Notebook: substitutions in a nanobody against a secreted Puccinia protein

The target was a secreted protein from Puccinia, the genus of rust fungi; the sequence used may be only one domain of it. The binder was a nanobody of 118 residues. Every structure and every binding outcome described here was computed by a model, and none was measured in a laboratory. Whether any of these designs really binds is unknown. Residues are numbered sequentially along each chain as shown.

Target sequence: MQFLGISKGSLVVSMYLIVACTANTPYFECSTYPYCVTKDISVSPMKYNFLWATPTLATDTWTCNGALLHACCVHPTGFLNARKHKRPLILDSNQFYNTFQCTEV

Starting nanobody: EVQLVESGGGLVQPGGSLRLSCTASGMIFSRKIMGWYRQAPGNQRELAATISRSGITGYADSVKGRFTISRDKNTVYLQMNSLKPEDTAVYYCHLDDLTEREPEGGYWGQGTQVTVSS

The predicted pose of the binder on its target:
């Protein structure tokens, strides 16, 4: 029974709720290059589809439409060039984490 | 309205050092990334280093450990040590204000020539 570990269950629930609240915010902080991404986990290695992050009124704070994931990259990814040529920017995991030093935030 | 004024380029021997500086005017500092790009003859302009408003830095692999970017308000510096002939290029200051209209676009300086030659 999950109720037998009330002390530990209460602590775990509190830690889970804190993580869930922060993970589900509609906006994110990024002082480098901010993007909105979707993941295609149906392929290996998985791929990130890059979209525009929308600035907010707060410094270094961004938002994405819908349930898009948040990314913050140390390097510019070439998104502007891809958009000018009307092509999607799609990166694999190695490009995401290593080439452009992106993190999910 | 936005102006980027670069200085510090020149001729230096291999193994030498140069310090570039660039001052931005006509801007508010929020949401701005500054950096240095370089373009050798016949090549595309490439990123050398970036620094965010909060001081997070990024470097191209070709300059890591040799170049250091730093920032004091609206002035950005590039300390270039252990210079190699391959570093010969026009260096451009860049300011990205990360607006919806031109993310990764921004503003460019006029360029300053760096030549590494014996």
């Amino acid at each position: 029974m999950q109720f037998l570990g009330i002390s530990k269950g209460s602590l775990v629930v509190s830690m889970y709720l804190i993580v869930a609240c922060t993970a589900n915010t509609p906006y994110f902080e990024c002082s480098t290059y901010p993007y909105c991404v979707t993941k295609d986990i149906s392929v290996s290695p998985m791929k990130y589809n890059f979209l525009w992050a929308t600035p907010t009124l707060a410094t270094d704070t961004w938002t994405c439409n819908g349930a898009l994931l948040h990314a913050c990259c140390v390097h510019p990814t070439g998104f502007l060039n891809a958009r000018k040529h009307k092509r999607p920017l799609i990166l694999d995991s190695n490009q995401f984490y290593n080439t452009f030093q992106c993190t999910e935030v | 309205e936005v102006q980027l004024v670069e200085s510090g380029g020149g001729l230096v021997q291999p193994g030498g050092s140069l310090r570039l500086s660039c001052t931005a005017s006509g801007m508010i500092f929020s949401r701005k990334i500054m950096g240095w790009y370089r373009q050798a003859p016949g090549n595309q302009r490439e990123l050398a280093a970036t620094i965010s408003r909060s001081g997070i830095t990024g470097y191209a692999d070709s300059v890591k450990g040799r170049f250091t970017i730093s920032r004091d308000k609206n002035t950005v510096y590039l300390q270039m040590n252990s210079l190699k002939p391959e570093d010969t290029a026009v260096y451009y200051c860049h300011l990205d204000d990360l607006t919806e209209r031109e993310p990764e676009g921004g503003y460019w300086g006029q360029g300053t020539q760096v030549t590494v030659s014996s």

In the starting model, all three binder loops met the target. From CDR1, R31 rested against target P55 and W62 and hydrogen-bonded to the backbone of target T56 and A58, while I33 lay against target T32 and Y33. From CDR2, S52 touched target S31, S54 hydrogen-bonded to that same serine, and I56 sat against target T32. From CDR3, L98 covered target Y33 and W62, and P103 met target W52. E104, also in CDR3, was the busiest residue: it hydrogen-bonded to target Y35 and T77 and to the backbone of target T77, G78, F79 and L80. A framework residue, L47, reached target H75. This design was the first running best.

The first variant carried two CDR3 substitutions, R101K and G105Y. Together they were predicted to be deleterious, and the starting design stayed the running best. Before the change, R101 had only a slight contact with target W52, and G105 a slight one with target L80. The model could not place the variant reliably, so no new contacts can be read. Tyrosine is far bulkier than glycine, and crowding near L80 may have contributed, but the pair was not separated.

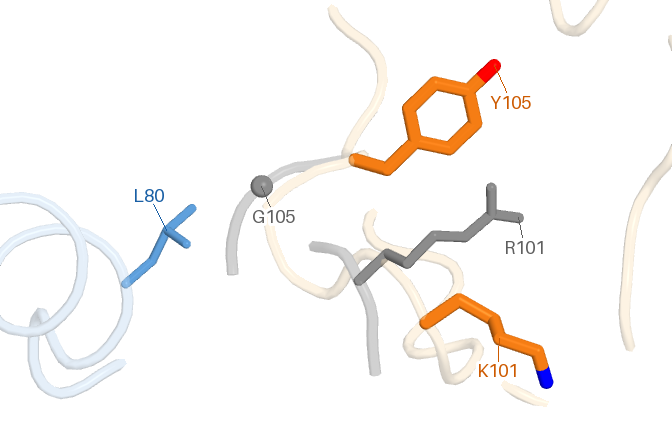
Close-up of R101K and G105Y near target L80, with the old side chains in gray, the new ones in orange and the target in blue. These views use one predicted model apiece and draw its polar contacts as dashes; the text follows the consensus of the predictions, so the two can differ.

Next came Y59R in CDR2 with L98I in CDR3. This pair was predicted to weaken binding, so the running best did not change. Y59 had grazed target H75, whereas L98 had been in firm contact with target Y33 and W62. No dependable pose came back for the variant. Isoleucine is as greasy as leucine but shaped differently, which may have suited that aromatic pair less well; the arginine could equally have been at fault.

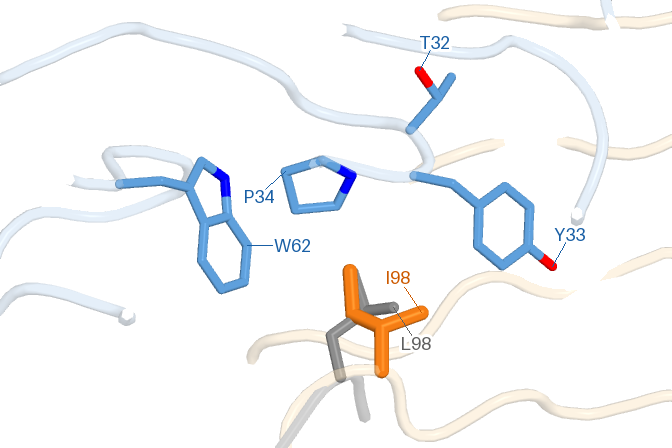
Close-up of L98I, with target residues T32, Y33, P34 and W62.

The following variant shortened two acids in CDR3, E100D and E104D. It was predicted to be deleterious, and the starting design was kept. E100 had no steady partner on the target, while E104 held the hydrogen-bond network to Y35, T77 and the backbone from T77 to L80. Aspartate keeps the negative charge on a shorter side chain, so a loss of reach at position 104 is a plausible reason. With two substitutions made at once, this variant alone could not show it.

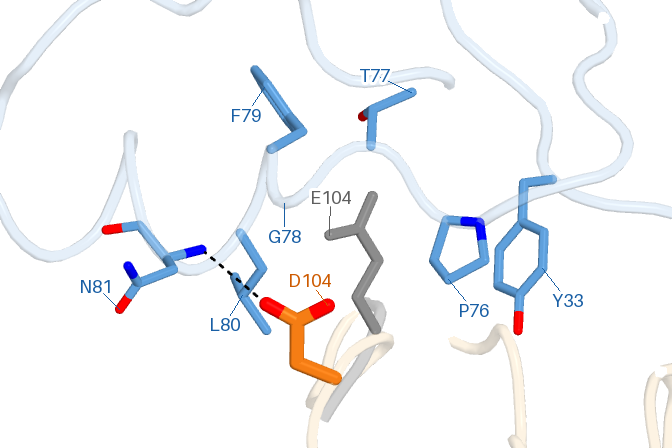
Close-up of E104D, with target residues Y33, P76, T77, G78, F79, L80 and N81.

A single CDR1 substitution, K32Y, was tried on the same design. It was predicted to be neutral, and the running best stayed as it was. K32 had no steady contact with the target, and neither did the tyrosine that replaced it, which fits the lack of effect. The contact between binder L47 and target H75 disappeared from the model, apparently at little cost.

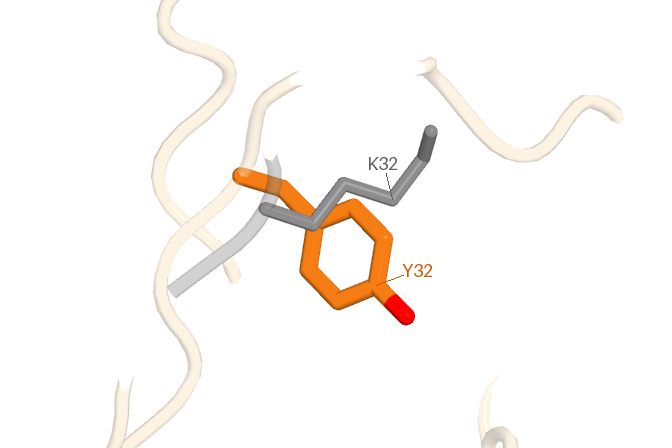
Close-up of K32Y, where no target residue is near enough to be drawn.

D96F and G105D, both in CDR3, were then combined. The pair was predicted to be strongly deleterious, so the starting design remained the one to beat. D96 had only brushed target Y33, and G105 had only brushed target L80. The modelled pose was too uncertain to show what the new side chains did. One substitution brought in an aromatic ring and the other a negative charge, and nothing here says which of them did the harm.

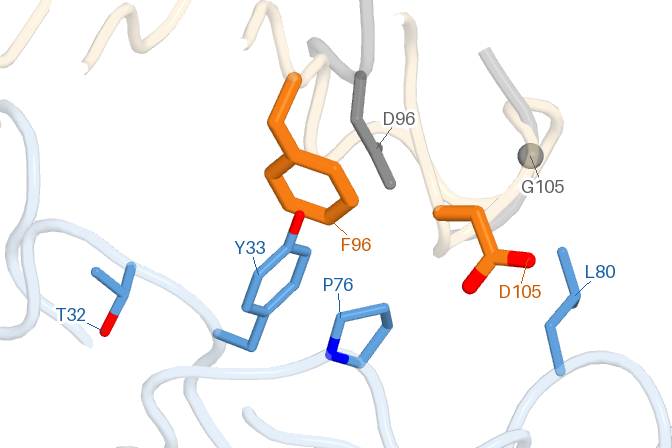
Close-up of D96F and G105D, with target residues T32, Y33, P76 and L80.

R53Y in CDR2 was paired with E104L in CDR3. Binding was predicted to weaken greatly, and the running best was unchanged. R53 had made slight contact with target S31 and T59, while E104 had its full set of hydrogen bonds around Y35 and T77 to L80. Leucine's side chain cannot hydrogen-bond, so losing that network probably mattered, though the share due to R53Y is unknown. The variant's own interface was not resolved with any confidence.

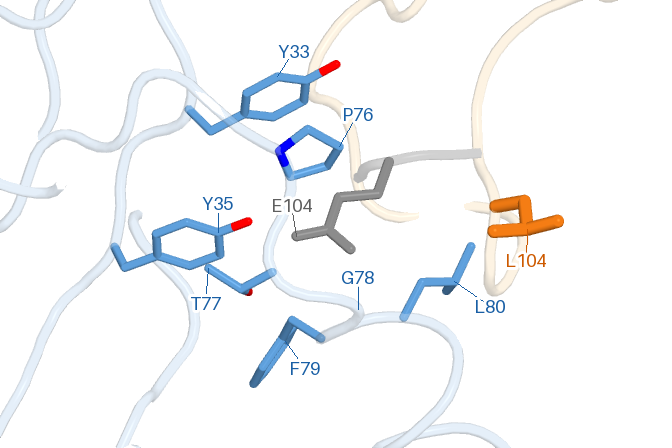
Close-up of E104L, with target residues Y33, Y35, P76, T77, G78, F79 and L80.

E104D was next made alone. It was predicted to be deleterious, and the starting design was kept. This isolated the position: charge was preserved, only length was lost, and the prediction still fell. The glutamate had bonded to target Y35, T77 and the backbone of T77 to L80 while also lying against P76, G78 and F79. The shorter aspartate probably could not serve so many partners, although the model gave no trustworthy pose in which to check.

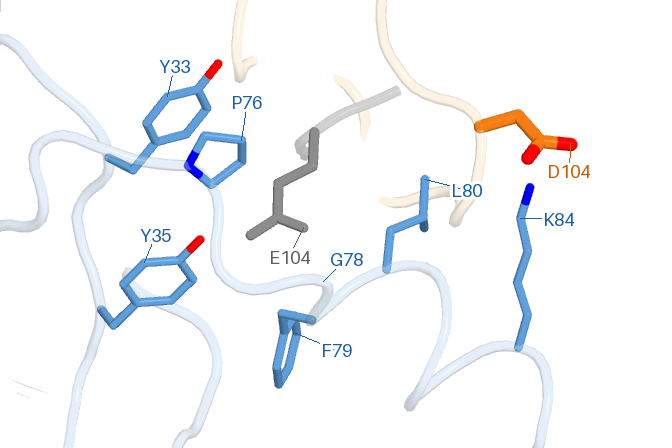
Close-up of E104D as a single substitution, with target residues Y33, Y35, P76, G78, F79, L80 and K84.

The next variant, E102T in CDR3, was predicted to be neutral, leaving the running best in place. E102 had scarcely met target W52, and the threonine made a fuller contact with it. Elsewhere, R31 lost its hydrogen bond to the backbone of target A58, and L98 lost its contact with target Y33. The gain and the losses may have roughly cancelled.

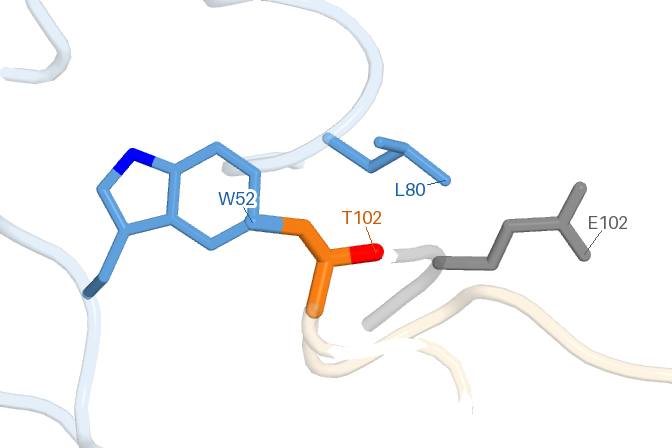
Close-up of E102T, with target residues W52 and L80.

S54R, in CDR2, was tried by itself on the starting design. It was predicted to be beneficial, and the variant became the new running best, carrying R54 forward. The serine had made one hydrogen bond to target S31. The arginine lay against S31 and also formed a salt bridge with target D60, and this pairing of opposite charges is the likeliest reason for the gain. In CDR3, the backbone of R101 gained a hydrogen bond to target R83, and P103 came to rest on that residue too.

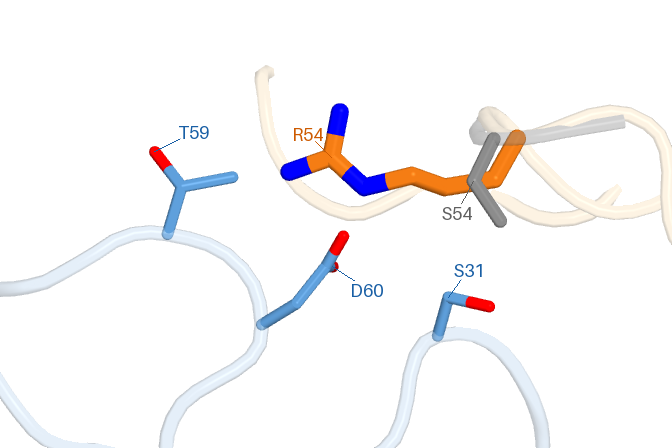
Close-up of S54R, with target residues S31, T59 and D60.

With R54 in place, E104D was repeated. It was again predicted to weaken binding, and the running best held. On this background E104 had kept its hydrogen bonds to target Y35, T77 and the backbone of T77 to L80, and D104 had no steady contact with the target at all. This time the pose could be read, and it supported the idea that aspartate was too short. P103 picked up target K84 but lost F79 and R83, and E100 lost P55.

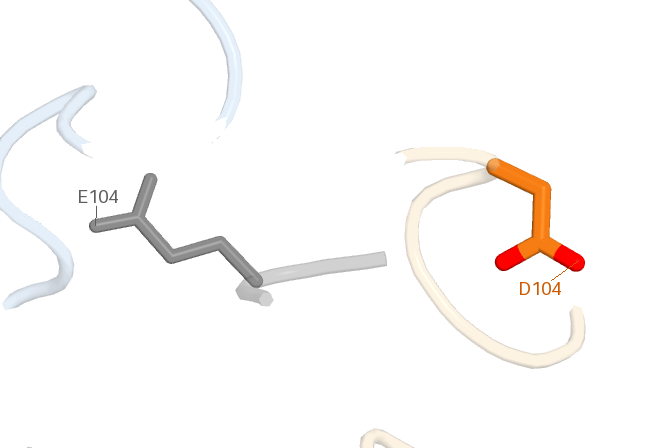
Close-up of E104D on the design carrying R54, where no target residue is near enough to be drawn.

R54F put an aromatic ring where the new arginine had been. It was predicted to be strongly deleterious, so R54 was retained. Arginine had contacted target S31 and paired with target D60. Phenylalanine has no charge to offer that acid, which probably explains much of the drop. Its own contacts could not be judged, because the model was unsure of the pose.

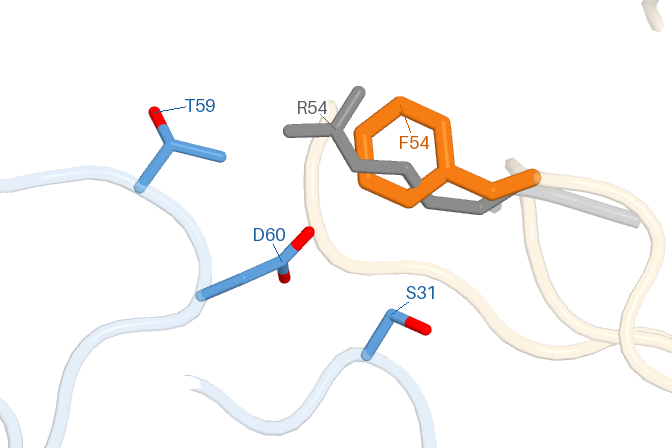
Close-up of R54F, with target residues S31, T59 and D60.

K32Y and D96F were then introduced together on the R54 design. They were predicted to strengthen binding greatly, and the variant became the running best, with Y32, R54 and F96 all carried forward. Y32 made only slight contact with target S31, whereas F96 lay firmly against target Y33 and L80, where D96 had only grazed Y33. Replacing a charged side chain with an aromatic one beside those residues is a reasonable explanation. R31 also gained contact with P55 and a hydrogen bond to the backbone of T61, and L98 gained T32, while E100 lost W52 and P55 and the R101 backbone lost its bond to R83. K32Y alone had been neutral on the starting design, which points towards F96, but D96F was never tested alone.

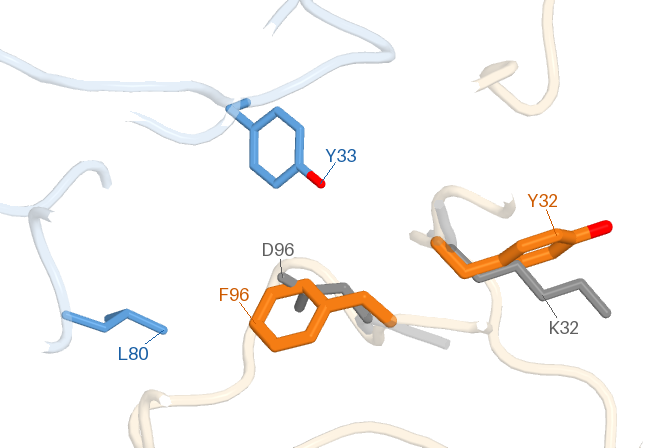
Close-up of D96F and K32Y, with target residues Y33 and L80.

Y32F in CDR1 and E102D in CDR3 were the next pair. They were predicted to be strongly deleterious, and the running best was kept. The contacts do not account for so large a drop: F32 still touched target S31 lightly, and D102 still touched target L80 lightly, as their predecessors had. R101 gained a hydrogen bond to the backbone of target A53, and P103 lost target N81. Y32F removed a hydroxyl and E102D shortened an acid, but neither was tested separately.

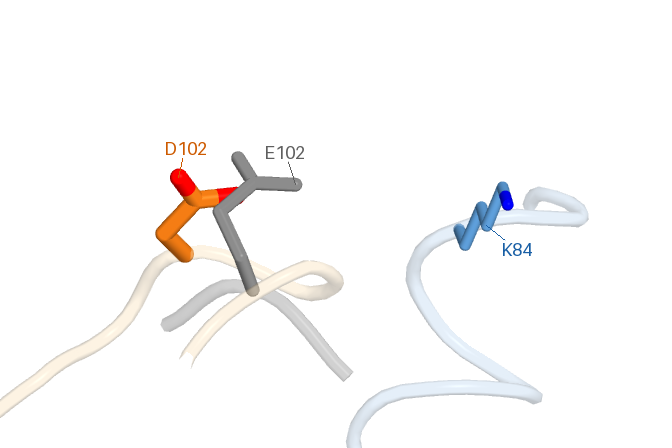
Close-up of E102D, with target residue K84.

F96V and T99G trimmed two CDR3 side chains. The variant was predicted to be strongly deleterious, and the running best stood. F96 had covered target Y33 and L80, and T99 had rested on target P55 and W62. Valine is smaller and not aromatic, and glycine has no side chain to offer, so lost contact surface is the likely cause, in proportions that cannot be assigned. No reliable pose was obtained.

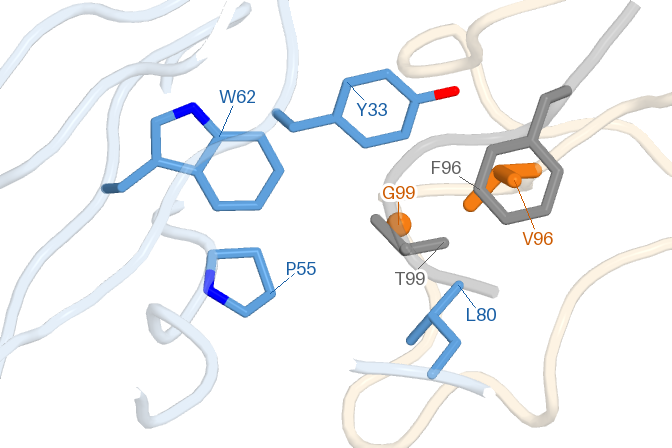
Close-up of F96V and T99G, with target residues Y33, P55, W62 and L80.

L98F and T99V altered the neighbouring pair. Binding was predicted to weaken greatly, and the design with Y32, R54 and F96 stayed in front. L98 had been in contact with target T32, Y33 and W62, and T99 with P55 and W62. Phenylalanine is bulkier than leucine and may not have fitted among those residues, while valine gave up threonine's hydroxyl. The pose was again too uncertain to tell the two apart.

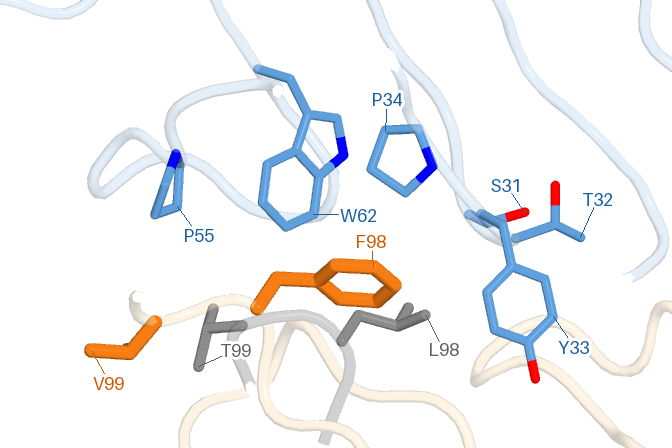
Close-up of L98F and T99V, with target residues S31, T32, Y33, P34, P55 and W62.

Y32K restored the original lysine in CDR1 while G58K added another in CDR2. The pair was predicted to be strongly deleterious, and the running best was not replaced. K32 lost the light touch on target S31. G58 had lightly met target V74 and H75, whereas K58 lay against S31 in a pose that differed from the earlier one. A long, charged side chain in place of glycine may have disturbed the fit, but the lysine at position 32 was not ruled out.

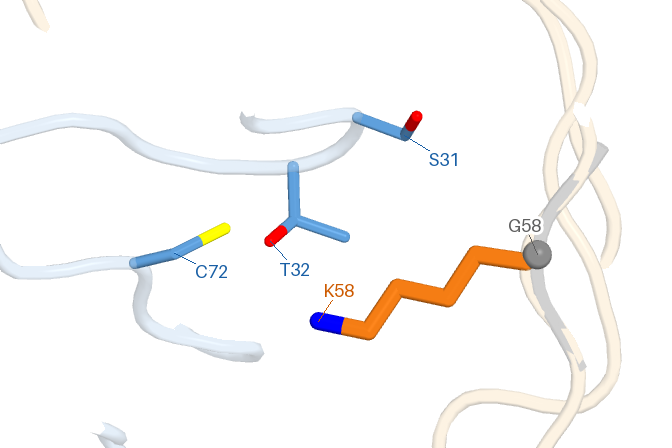
Close-up of G58K, with target residues S31, T32 and C72.

The overall best was therefore the design carrying K32Y, S54R and D96F, predicted to bind far better than the start. Its modelled interface was only moderately confident.

Final nanobody: EVQLVESGGGLVQPGGSLRLSCTASGMIFSRYIMGWYRQAPGNQRELAATISRRGITGYADSVKGRFTISRDKNTVYLQMNSLKPEDTAVYYCHLFDLTEREPEGGYWGQGTQVTVSS

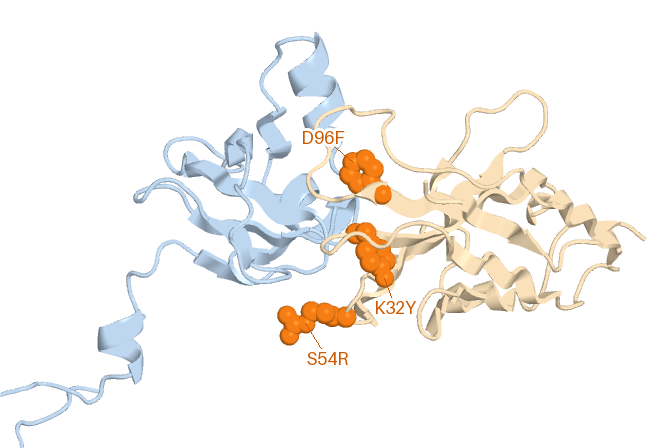
The whole final complex, with the target in pale blue, the binder in pale orange and the side chains that differ from the start as orange spheres.

In that model, R54 paired with target E29 and touched S31 and D60, while R53 formed the salt bridge with D60. The predictions favored a positive side chain at position 54 facing this acidic patch: arginine beat serine, and phenylalanine did badly. Around target Y33, L80, P55 and W62 they favored a snug, mostly nonpolar surface made by F96, L98 and T99, with R31 alongside. Every change tried at L98 or T99 came out worse, though always in company, so the individual blame stays open. At position 96 an aromatic ring looked better than valine or the original aspartate, with the same reservation, since phenylalanine also appeared in a losing pair with G105D. At position 104 glutamate was preferred: aspartate alone was worse on two backgrounds, and leucine fared badly in a pair. E104 is not among the steady contacts of the final model, however, so its role there is less certain. Both changes at G105, and the one at G58, appeared only in losing pairs, so added bulk or charge at those glycines is best treated with caution. Position 32 tolerated lysine or tyrosine in the starting design, and its importance later was never isolated. Overall, the predictions favored arginine for the acids, a close nonpolar fit for the aromatic patch, and avoiding shortened or uncharged replacements where a charged side chain was already well engaged.